# Design review: a helical minibinder against a Pseudomonas DUF7693 protein

The binder covered a patch of strands and adjoining loops on a DUF7693 domain-containing protein from Pseudomonas. Acidic side chains ran across this surface, beside exposed aromatic rings, a proline and an arginine.

Target sequence: MNTENHNDTPLGALTAREVCQVLREVVLGRRTMTKVGNQSWEQLYTCHFEVDVEGWRITIYNDCDELDYCERCVSPDGQLWEFDPGNRTDPVALLSTWEHQTLERTLKAL

The starting design was a 67-residue minibinder: QIIIIIIIIIIAILRIRIRRIRKKRRAGEHVSEAEERLFWRLRIRRMRLVRRLERYLERRARRRRRQ

Structure prediction before any mutation:
């Protein structure tokens, strides 16, 4: 007997862990990341750099050619995560040192 | 004008301090809880100053278009 599923998730907040996992999958080569527009990480040197990861729209702060924090993320189904200084958690902070370095190199290559 | 130069200098100092802690992590050195709290505070302070500088530059750009 199939149980009627009433777990329709309303549009709500993503967690920092969910966004971090998407970024980890880029690091591991499991997801493709492309830049939005014609921005260059290195040419802009400091910017809010927007990328698309298979429908995930992620805004990352480049601070003087260094991967610093994730400002915002929108999932393919419209769920939102936004950086909150009071929360002290951002998806980039959850990455291991190797993951952070690898993601930084990947962003610079776009 | 002189206030903006001061803000730019503070941002630069904050960036140096932030990078020092990040390099410590990348080298596998222990980062204490106090240093982790400092790392967070430095980044938030830099973020707020960068946003303040951006607002100033945008207001200046609008004023120049009106002239």
């Amino acid at each position: 007997m199939n149980t009627e599923n009433h777990n329709d998730t309303p549009l709500g907040a993503l967690t920092a862990r969910e966004v971090c996992q998407v970024l980890r999958e880029v690091v591991l080569g499991r997801r493709t990341m492309t830049k939005v527009g014609n921005q260059s990480w290195e040419q802009l040197y400091t910017c809010h750099f927007e990328v698309d990861v298979e429908g995930w729209r992620i805004t990352i702060y480049n601070d003087c050619d260094e991967l610093d924090y994730c400002e915002r993320c929108v999932s393919p189904d419209g769920q939102l995560w936004e950086f909150d200084p009071g929360n002290r958690t951002d998806p980039v902070a959850l990455l291991s040192t190797w993951e952070h370095q690898t993601l930084e190199r990947t962003l610079k290559a776009l | 004008q002189i206030i903006i130069i001061i803000i730019i200098i503070i941002i630069a100092i904050l960036r140096i301090r932030i990078r020092r802690i990040r390099k410590k992590r990348r080298a596998g050195e222990h980062v204490s809880e106090a240093e982790e709290r400092l790392f967070w505070r430095l980044r938030i302070r830099r973020m707020r100053l960068v946003r303040r500088l951006e607002r100033y530059l945008e207001r200046r750009a609008r004023r120049r278009r009106r002239q």

Its first helix presented arginines to the target's acidic Asp63, Glu66 and Asp68. Its second helix added more arginines and laid hydrophobic side chains over the target's Tyr69, Phe83 and Pro85. Every structure, gain, loss and tie described here was computed rather than measured.

## 1. Arg15 to Gly

Mutating Arg15 to Gly made the starting design far less likely to bind, by the model. This first-helix arginine had formed a salt bridge with the target's Asp63 and rested against Cys64, and without it the binder had no reliable placement. Lost charge pairing and glycine's weak helix preference were both plausible causes.

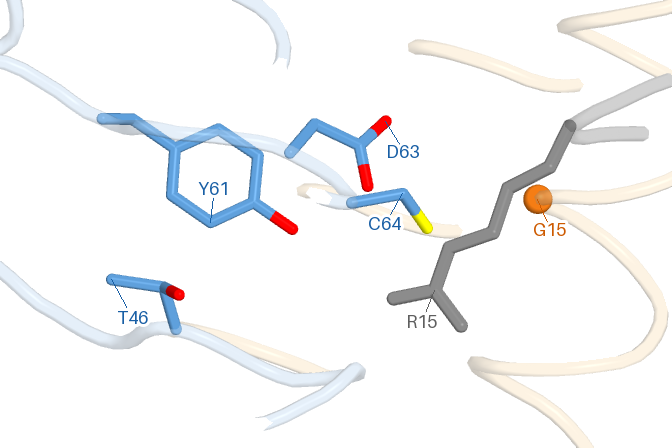
Arg15 to Gly, with the old side chain in gray, the new residue in orange and target Thr46, Tyr61, Asp63 and Cys64 in blue. The close-ups each come from a single predicted structure, whose polar contacts are dashed; only those that persist from model to model count as bonds in the text.

## 2. Arg15 to Phe, Trp40 to Met, Arg43 to His

The variant combining Arg15 to Phe, Trp40 to Met and Arg43 to His underperformed severely in silico. It gave up arginines paired with the target's Asp63, Asp68 and Asp90, along with an indole ring covering Phe83, Pro85 and Arg88. Its docking was uncertain, and no single mutation could be blamed.

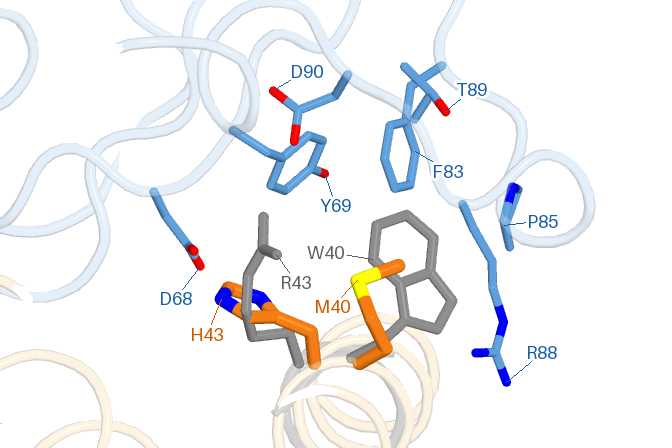
Trp40 to Met and Arg43 to His, overlaid on the earlier pose near target Asp68, Phe83, Pro85, Arg88 and Asp90.

## 3. Arg15 to Tyr, Arg19 to Leu, Arg46 to Asn

With Arg15 to Tyr, Arg19 to Leu and Arg46 to Asn, predicted binding became much less likely. These arginines had engaged the target's Asp63, Glu66 and Asp68 from both helices. Neutral replacements presumably left that acidic cluster uncompensated, and no convincing complex emerged.

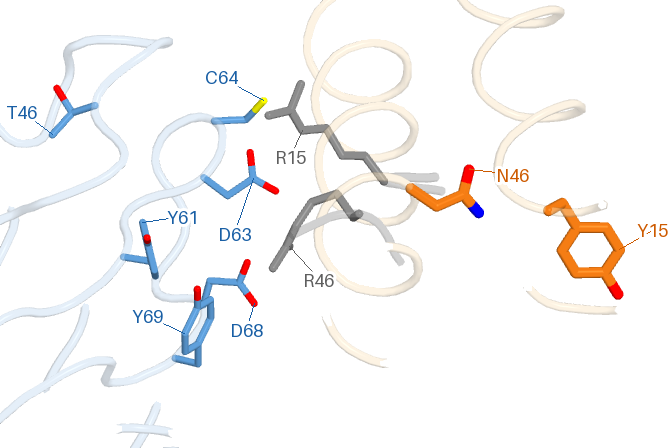
Arg46 to Asn and Arg15 to Tyr beside target Tyr61, Asp63, Cys64 and Asp68.

## 4. Met47 to Arg, Arg51 to Phe

The pairing of Met47 to Arg and Arg51 to Phe outperformed the start in silico and became the working design. On the second helix, Arg47 kept methionine's packing against the target's Tyr69 and Phe83, though not Pro85. It also hydrogen-bonded to Tyr69 and took over Arg51's salt bridge to target Glu71.

Phe51 lay against the target's His48 and Glu71, and the binder's Val50 gained contact with target Tyr61. Arginine's long stem and charged tip probably suited a spot where rings adjoined an acid, although neither mutation was tested alone.

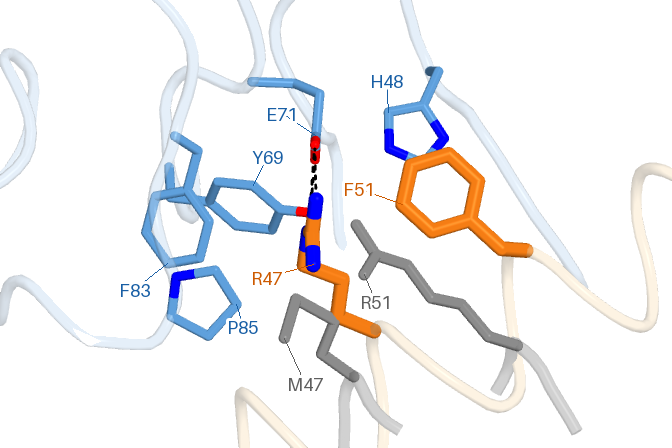
Met47 to Arg and Arg51 to Phe among target His48, Tyr69, Glu71 and Phe83.

## 5. Trp40 to Tyr

Trp40 to Tyr left the binder far less likely to bind, by the model. The tryptophan had spanned the target's Phe83, Pro85, Asn87 and Arg88 and hydrogen-bonded to the Pro85 backbone. The variant could not be placed with confidence, suggesting that a smaller aromatic ring covered too little of this patch.

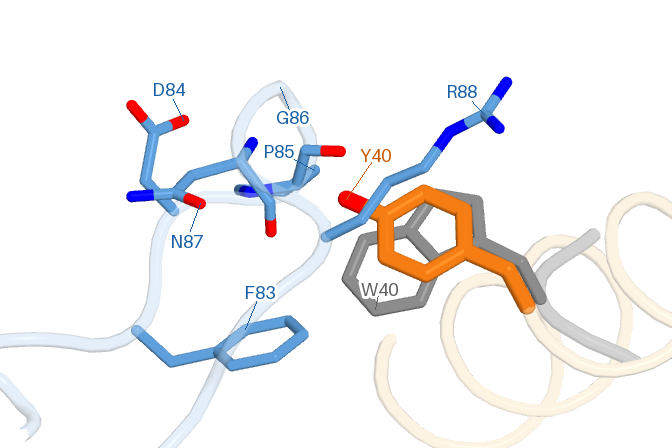
Trp40 to Tyr, superimposed on the earlier pose by target Phe83, Pro85, Asn87 and Arg88.

## 6. Leu53 to Lys, Glu54 to Arg

Together, Leu53 to Lys and Glu54 to Arg underperformed by a wide margin in silico. Leu53 had only grazed the target's Tyr45, but Glu54 had touched target Thr46 and hydrogen-bonded to His48. With no dependable pose remaining, added positive charge appeared unwelcome at this edge of the site.

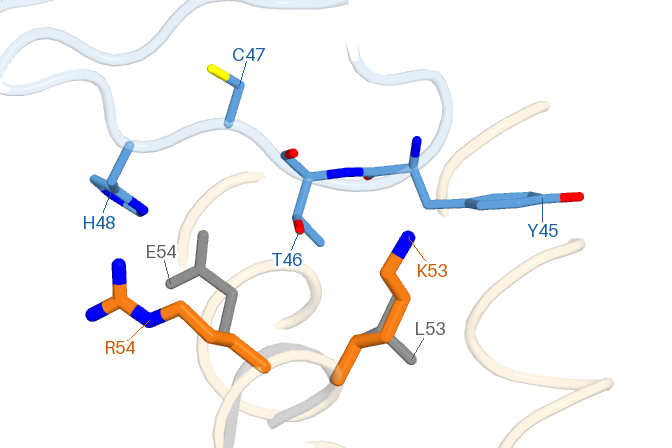
Glu54 to Arg and Leu53 to Lys, overlaid on the earlier pose near target Tyr45, Thr46 and His48.

## 7. Arg22 to Ile, Arg46 to Leu

The model rated binding much less likely after Arg22 to Ile and Arg46 to Leu. Both arginines had paired with the target's Asp68, with Arg22 also reaching target Glu66 and Arg46 reaching target Asp63. Hydrocarbon side chains offered those carboxylates no partner, which may explain why the binder found no clear position.

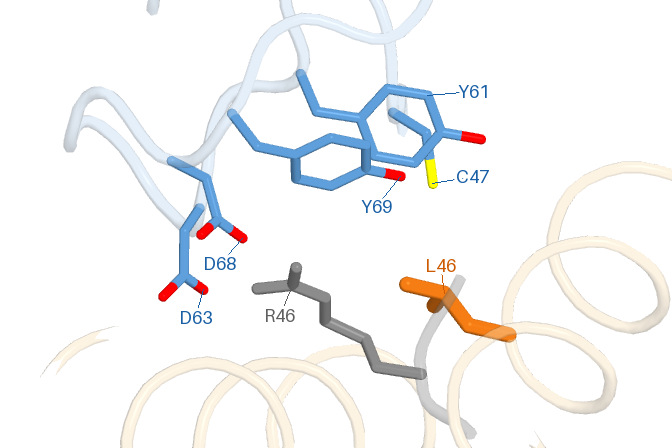
Arg46 to Leu facing target Tyr61, Asp63 and Asp68.

## 8. Trp40 to Tyr, Arg47 to Met

A variant carrying Trp40 to Tyr and Arg47 to Met greatly underperformed in silico. It shrank the ring over the target's Pro85 and removed the charge facing target Glu71, which Phe51 could not supply. Its placement was unresolved, as with Tyr40 alone, so the cost of methionine remained unclear.

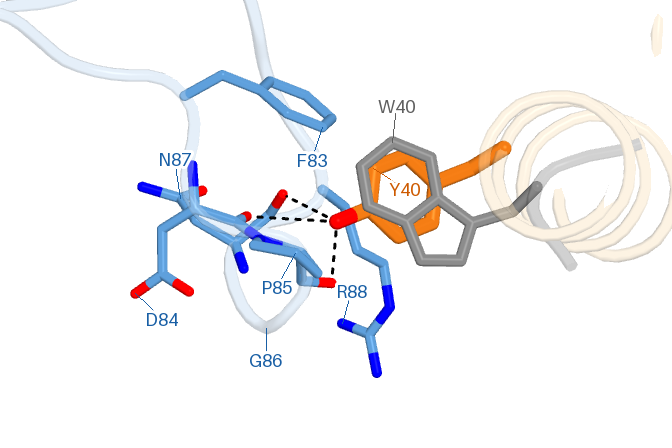
Trp40 to Tyr beside target Phe83, Pro85, Asn87 and Arg88.

## 9. Arg20 to Pro, Arg37 to Asp, Trp40 to Tyr

Arg20 to Pro, Arg37 to Asp and Trp40 to Tyr sharply lowered the modelled likelihood of binding. Tyr40 packed against and hydrogen-bonded to the target's Arg88 but no longer covered Phe83 or Pro85. Neither Pro20 nor Asp37 held a lasting contact. Proline may have distorted the first helix, where neighboring Arg19 lost its salt bridge to target Glu66.

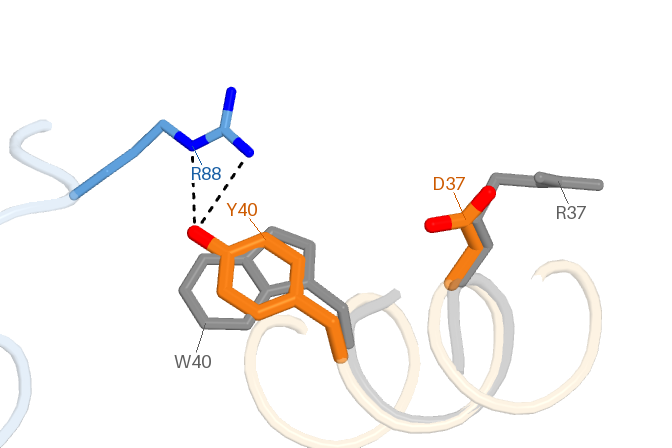
Trp40 to Tyr and Arg37 to Asp near target Arg88, with the old binder overlaid on the new pose.

## 10. Arg37 to Asp, Trp40 to Tyr, Arg47 to Met

The combination of Arg37 to Asp, Trp40 to Tyr and Arg47 to Met underperformed in silico. Asp37 formed a salt bridge with the target's Arg88, but Tyr40 missed target Phe83, Met47 could not pair with target Glu71, and Phe51 lost its packing. The drop was smaller than in variant 8, which differed only in keeping Arg37, so aspartate apparently helped in this setting.

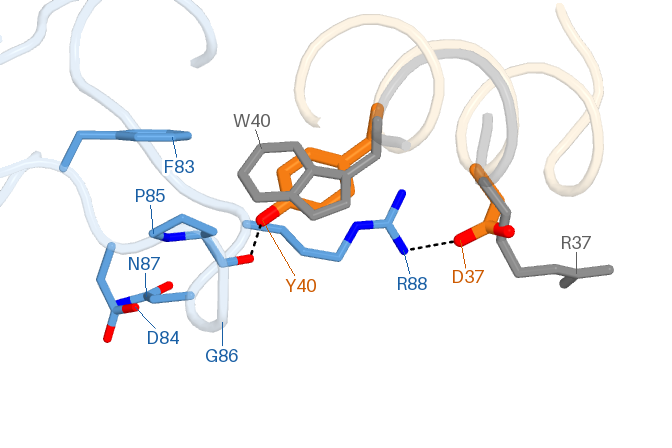
Trp40 to Tyr and Arg37 to Asp alongside target Phe83, Pro85 and Arg88.

## 11. Arg37 to Asp, Arg43 to Tyr, Leu57 to Arg

With Arg37 to Asp, Arg43 to Tyr and Leu57 to Arg, the binder was more likely to bind, by the model, and all three entered the working design. Asp37 replaced a like charge near the target's Arg88 with a salt bridge. Tyr43 traded ionic contacts with the target's Asp68 and Asp90 for a hydrogen bond to Asp68 and packing against Tyr69 and Phe83.

Arg57 only skimmed the target's Tyr45 to Cys47 stretch. Better charge matching was a plausible contributor, but the credit could not be divided.

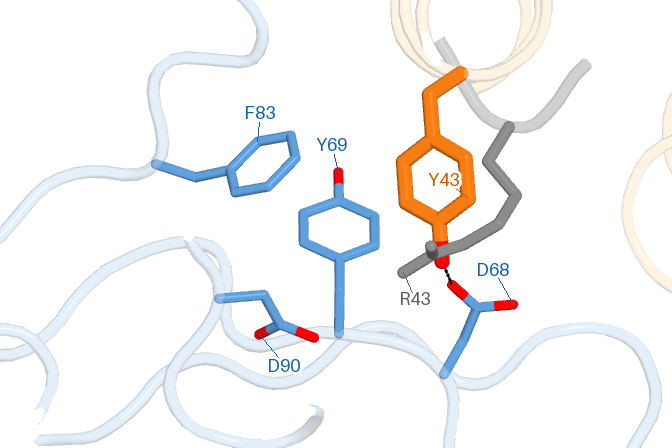
Arg43 to Tyr among target Asp68, Tyr69, Phe83 and Asp90.

## 12. Trp40 to Tyr, Arg46 to Gln

In silico, Trp40 to Tyr with Arg46 to Gln heavily underperformed the new working design. Arg46 had lain against the target's Tyr61 while bridging Asp63 and Asp68, a role for which glutamine lacked the reach and charge. No trustworthy pose emerged, though losing the tryptophan might have sufficed for that.

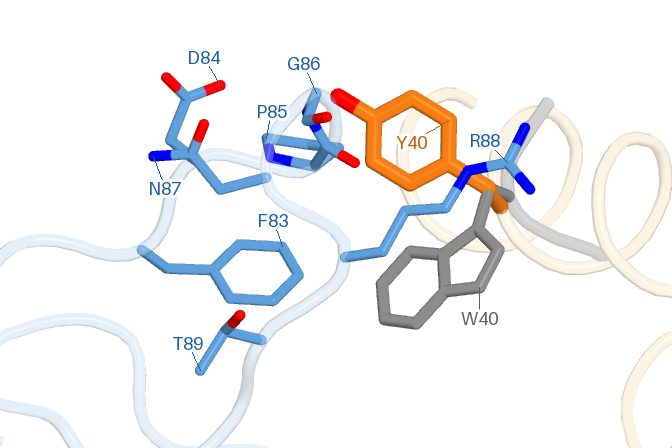
Trp40 to Tyr, placed on the earlier pose near target Phe83, Pro85 and Arg88.

## 13. Ile44 to Ala, Arg46 to Gln, Arg47 to Met

Binding was predicted to be far less likely with Ile44 to Ala, Arg46 to Gln and Arg47 to Met. These mutations trimmed a side chain touching the target's Pro85 and removed partners for its Asp63, Asp68 and Glu71. Docking became uncertain even with Trp40 intact, suggesting that the indole needed support from the middle of the helix.

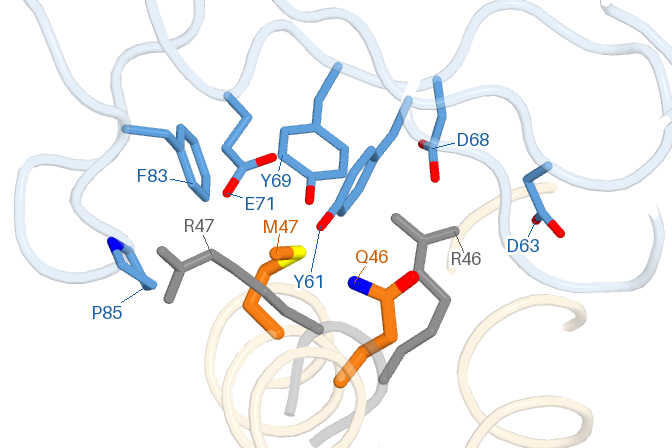
Arg47 to Met and Arg46 to Gln opposite target Asp63, Asp68, Tyr69 and Glu71.

## 14. Tyr43 to Gln, Ile44 to Val

Tyr43 to Gln with Ile44 to Val performed about level with the working design in silico and was not kept. Val44 preserved contact with the target's Pro85, while Gln43 only brushed the target's Asp68 and Tyr69. The tyrosine's hydrogen bond and packing therefore seemed dispensable, at least alongside valine.

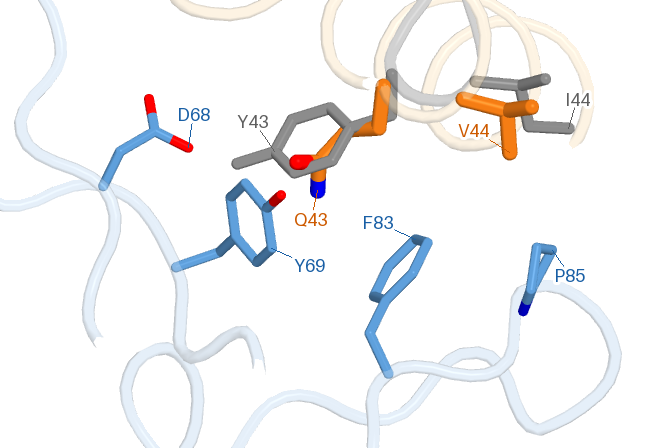
Tyr43 to Gln and Ile44 to Val near target Asp68, Tyr69, Phe83 and Pro85.

## 15. Trp40 to Gly

By the model, Trp40 to Gly made binding far less likely. No side chain remained to cover the target's Phe83, Pro85 and Arg88, and the binder lacked a well-defined position. Like the tyrosine result, this pointed to a need for the broad indole surface.

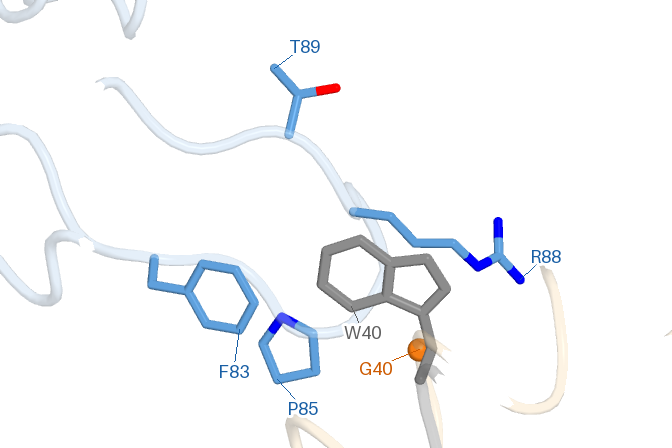
Trp40 to Gly beside target Phe83, Pro85, Arg88 and Thr89.

## 16. Glu36 to Asp, Phe39 to Leu

After Glu36 to Asp and Phe39 to Leu, predicted binding was about as likely as before, and neither was carried forward. Asp36 gained a salt bridge to the target's Arg88, while binder position 39 had no persistent contact with either side chain. Elsewhere, Trp40 lost target Pro85 and Tyr43 lost target Asp68 and Tyr69, perhaps offsetting the gain.

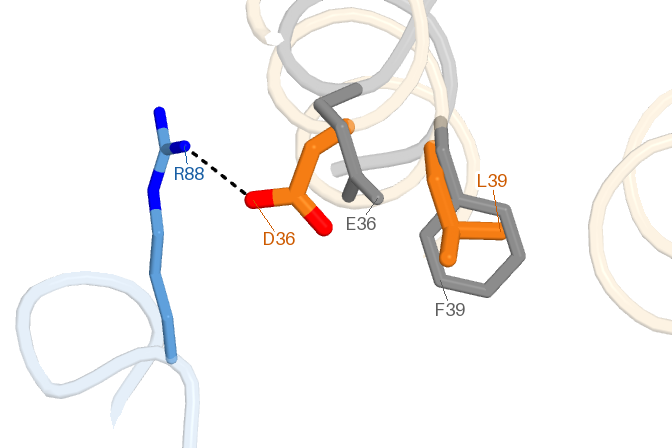
Glu36 to Asp and Phe39 to Leu with target Arg88.

## 17. Trp40 to Tyr, Arg60 to Glu, Arg64 to Gln

Trp40 to Tyr, Arg60 to Glu and Arg64 to Gln together underperformed badly in silico. Tyr40 retained the target's Arg88 but lost Phe83 and Pro85. Binder positions 60 and 64 made no stable contacts before or after, leaving the ring change as the likeliest cause, although reduced positive charge could have contributed.

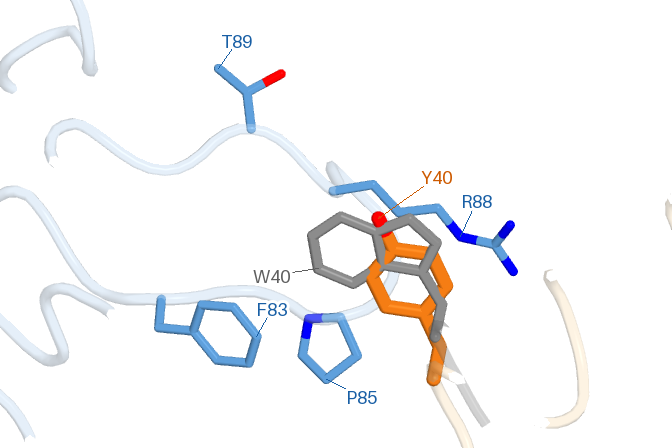
Trp40 to Tyr near target Phe83, Pro85, Arg88 and Thr89.

## 18. Ile44 to Gly

Ile44 to Gly outperformed the working design in silico and was adopted. Isoleucine had rested on the target's Pro85, which glycine hardly reached, and the binder's Glu33 gained a salt bridge to target Arg88. Removing bulk may have let the helix settle differently, but the local contacts did not explain the gain.

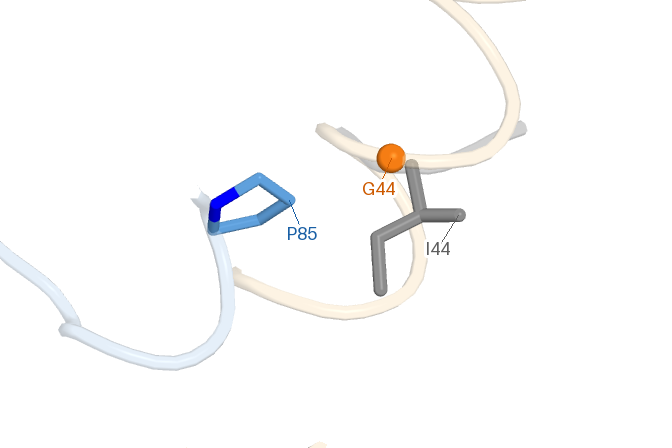
Ile44 to Gly opposite target Pro85.

## 19. Trp40 to Val, Arg47 to His

The variant with Trp40 to Val and Arg47 to His was much less likely to bind, by the model. Both original residues had touched the target's Phe83, and Arg47 had paired with target Glu71. No credible pose remained, plausibly because valine was too small and histidine, shorter and mostly neutral, was a poor stand-in for arginine.

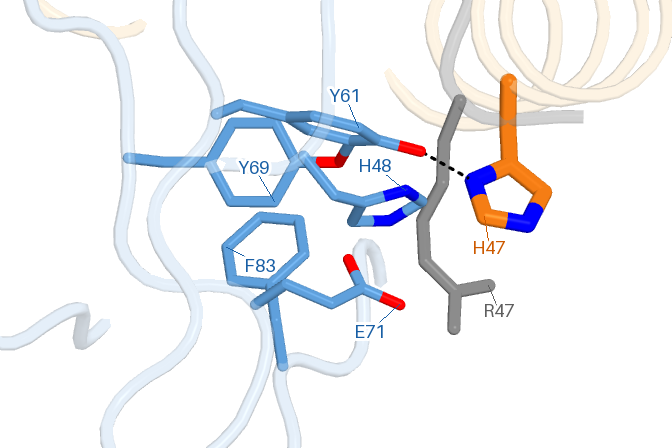
Arg47 to His among target His48, Tyr69, Glu71 and Phe83.

## The final design and what the target favored

Variant 18 was the best overall: QIIIIIIIIIIAILRIRIRRIRKKRRAGEHVSEAEEDLFWRLYGRRRRLVFRLERYRERRARRRRRQ

It far outperformed the start in silico and had a confidently predicted interface. It carried Arg37 to Asp, Arg43 to Tyr, Ile44 to Gly, Met47 to Arg, Arg51 to Phe and Leu57 to Arg, all on the second helix.

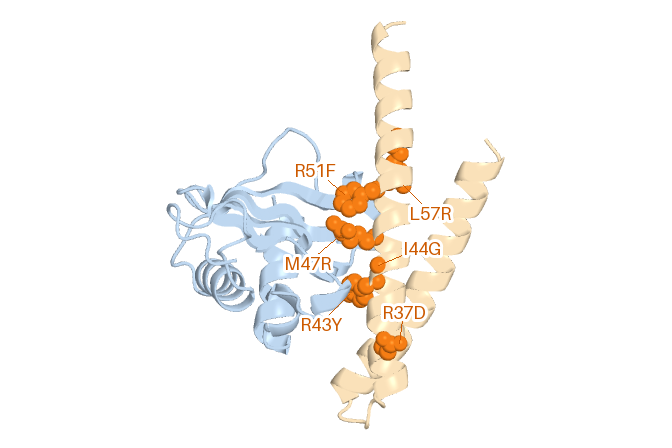
The final complex, with the target in pale blue, the binder in pale orange and side chains that differ from the start as orange spheres.

The predictions favored arginines at binder positions 15, 19, 22 and 46 against the target's Asp63, Glu66 and Asp68, though only Arg15 was tested alone. The clearest preference was for Trp40 over the target's Phe83, Pro85 and Arg88. Combined mutations supported Asp37 near target Arg88, Arg47 reaching target Glu71, and Phe51 and Glu54 beside target His48. Glycine was preferred to isoleucine at binder position 44, while position 43 accommodated tyrosine or glutamine.

The predictions argued against shrinking Trp40, even to another aromatic, and against neutralizing the arginines at 15, 19, 22 and 46. More tentatively, they disfavored proline in the first helix and positive charge at binder positions 53 and 54.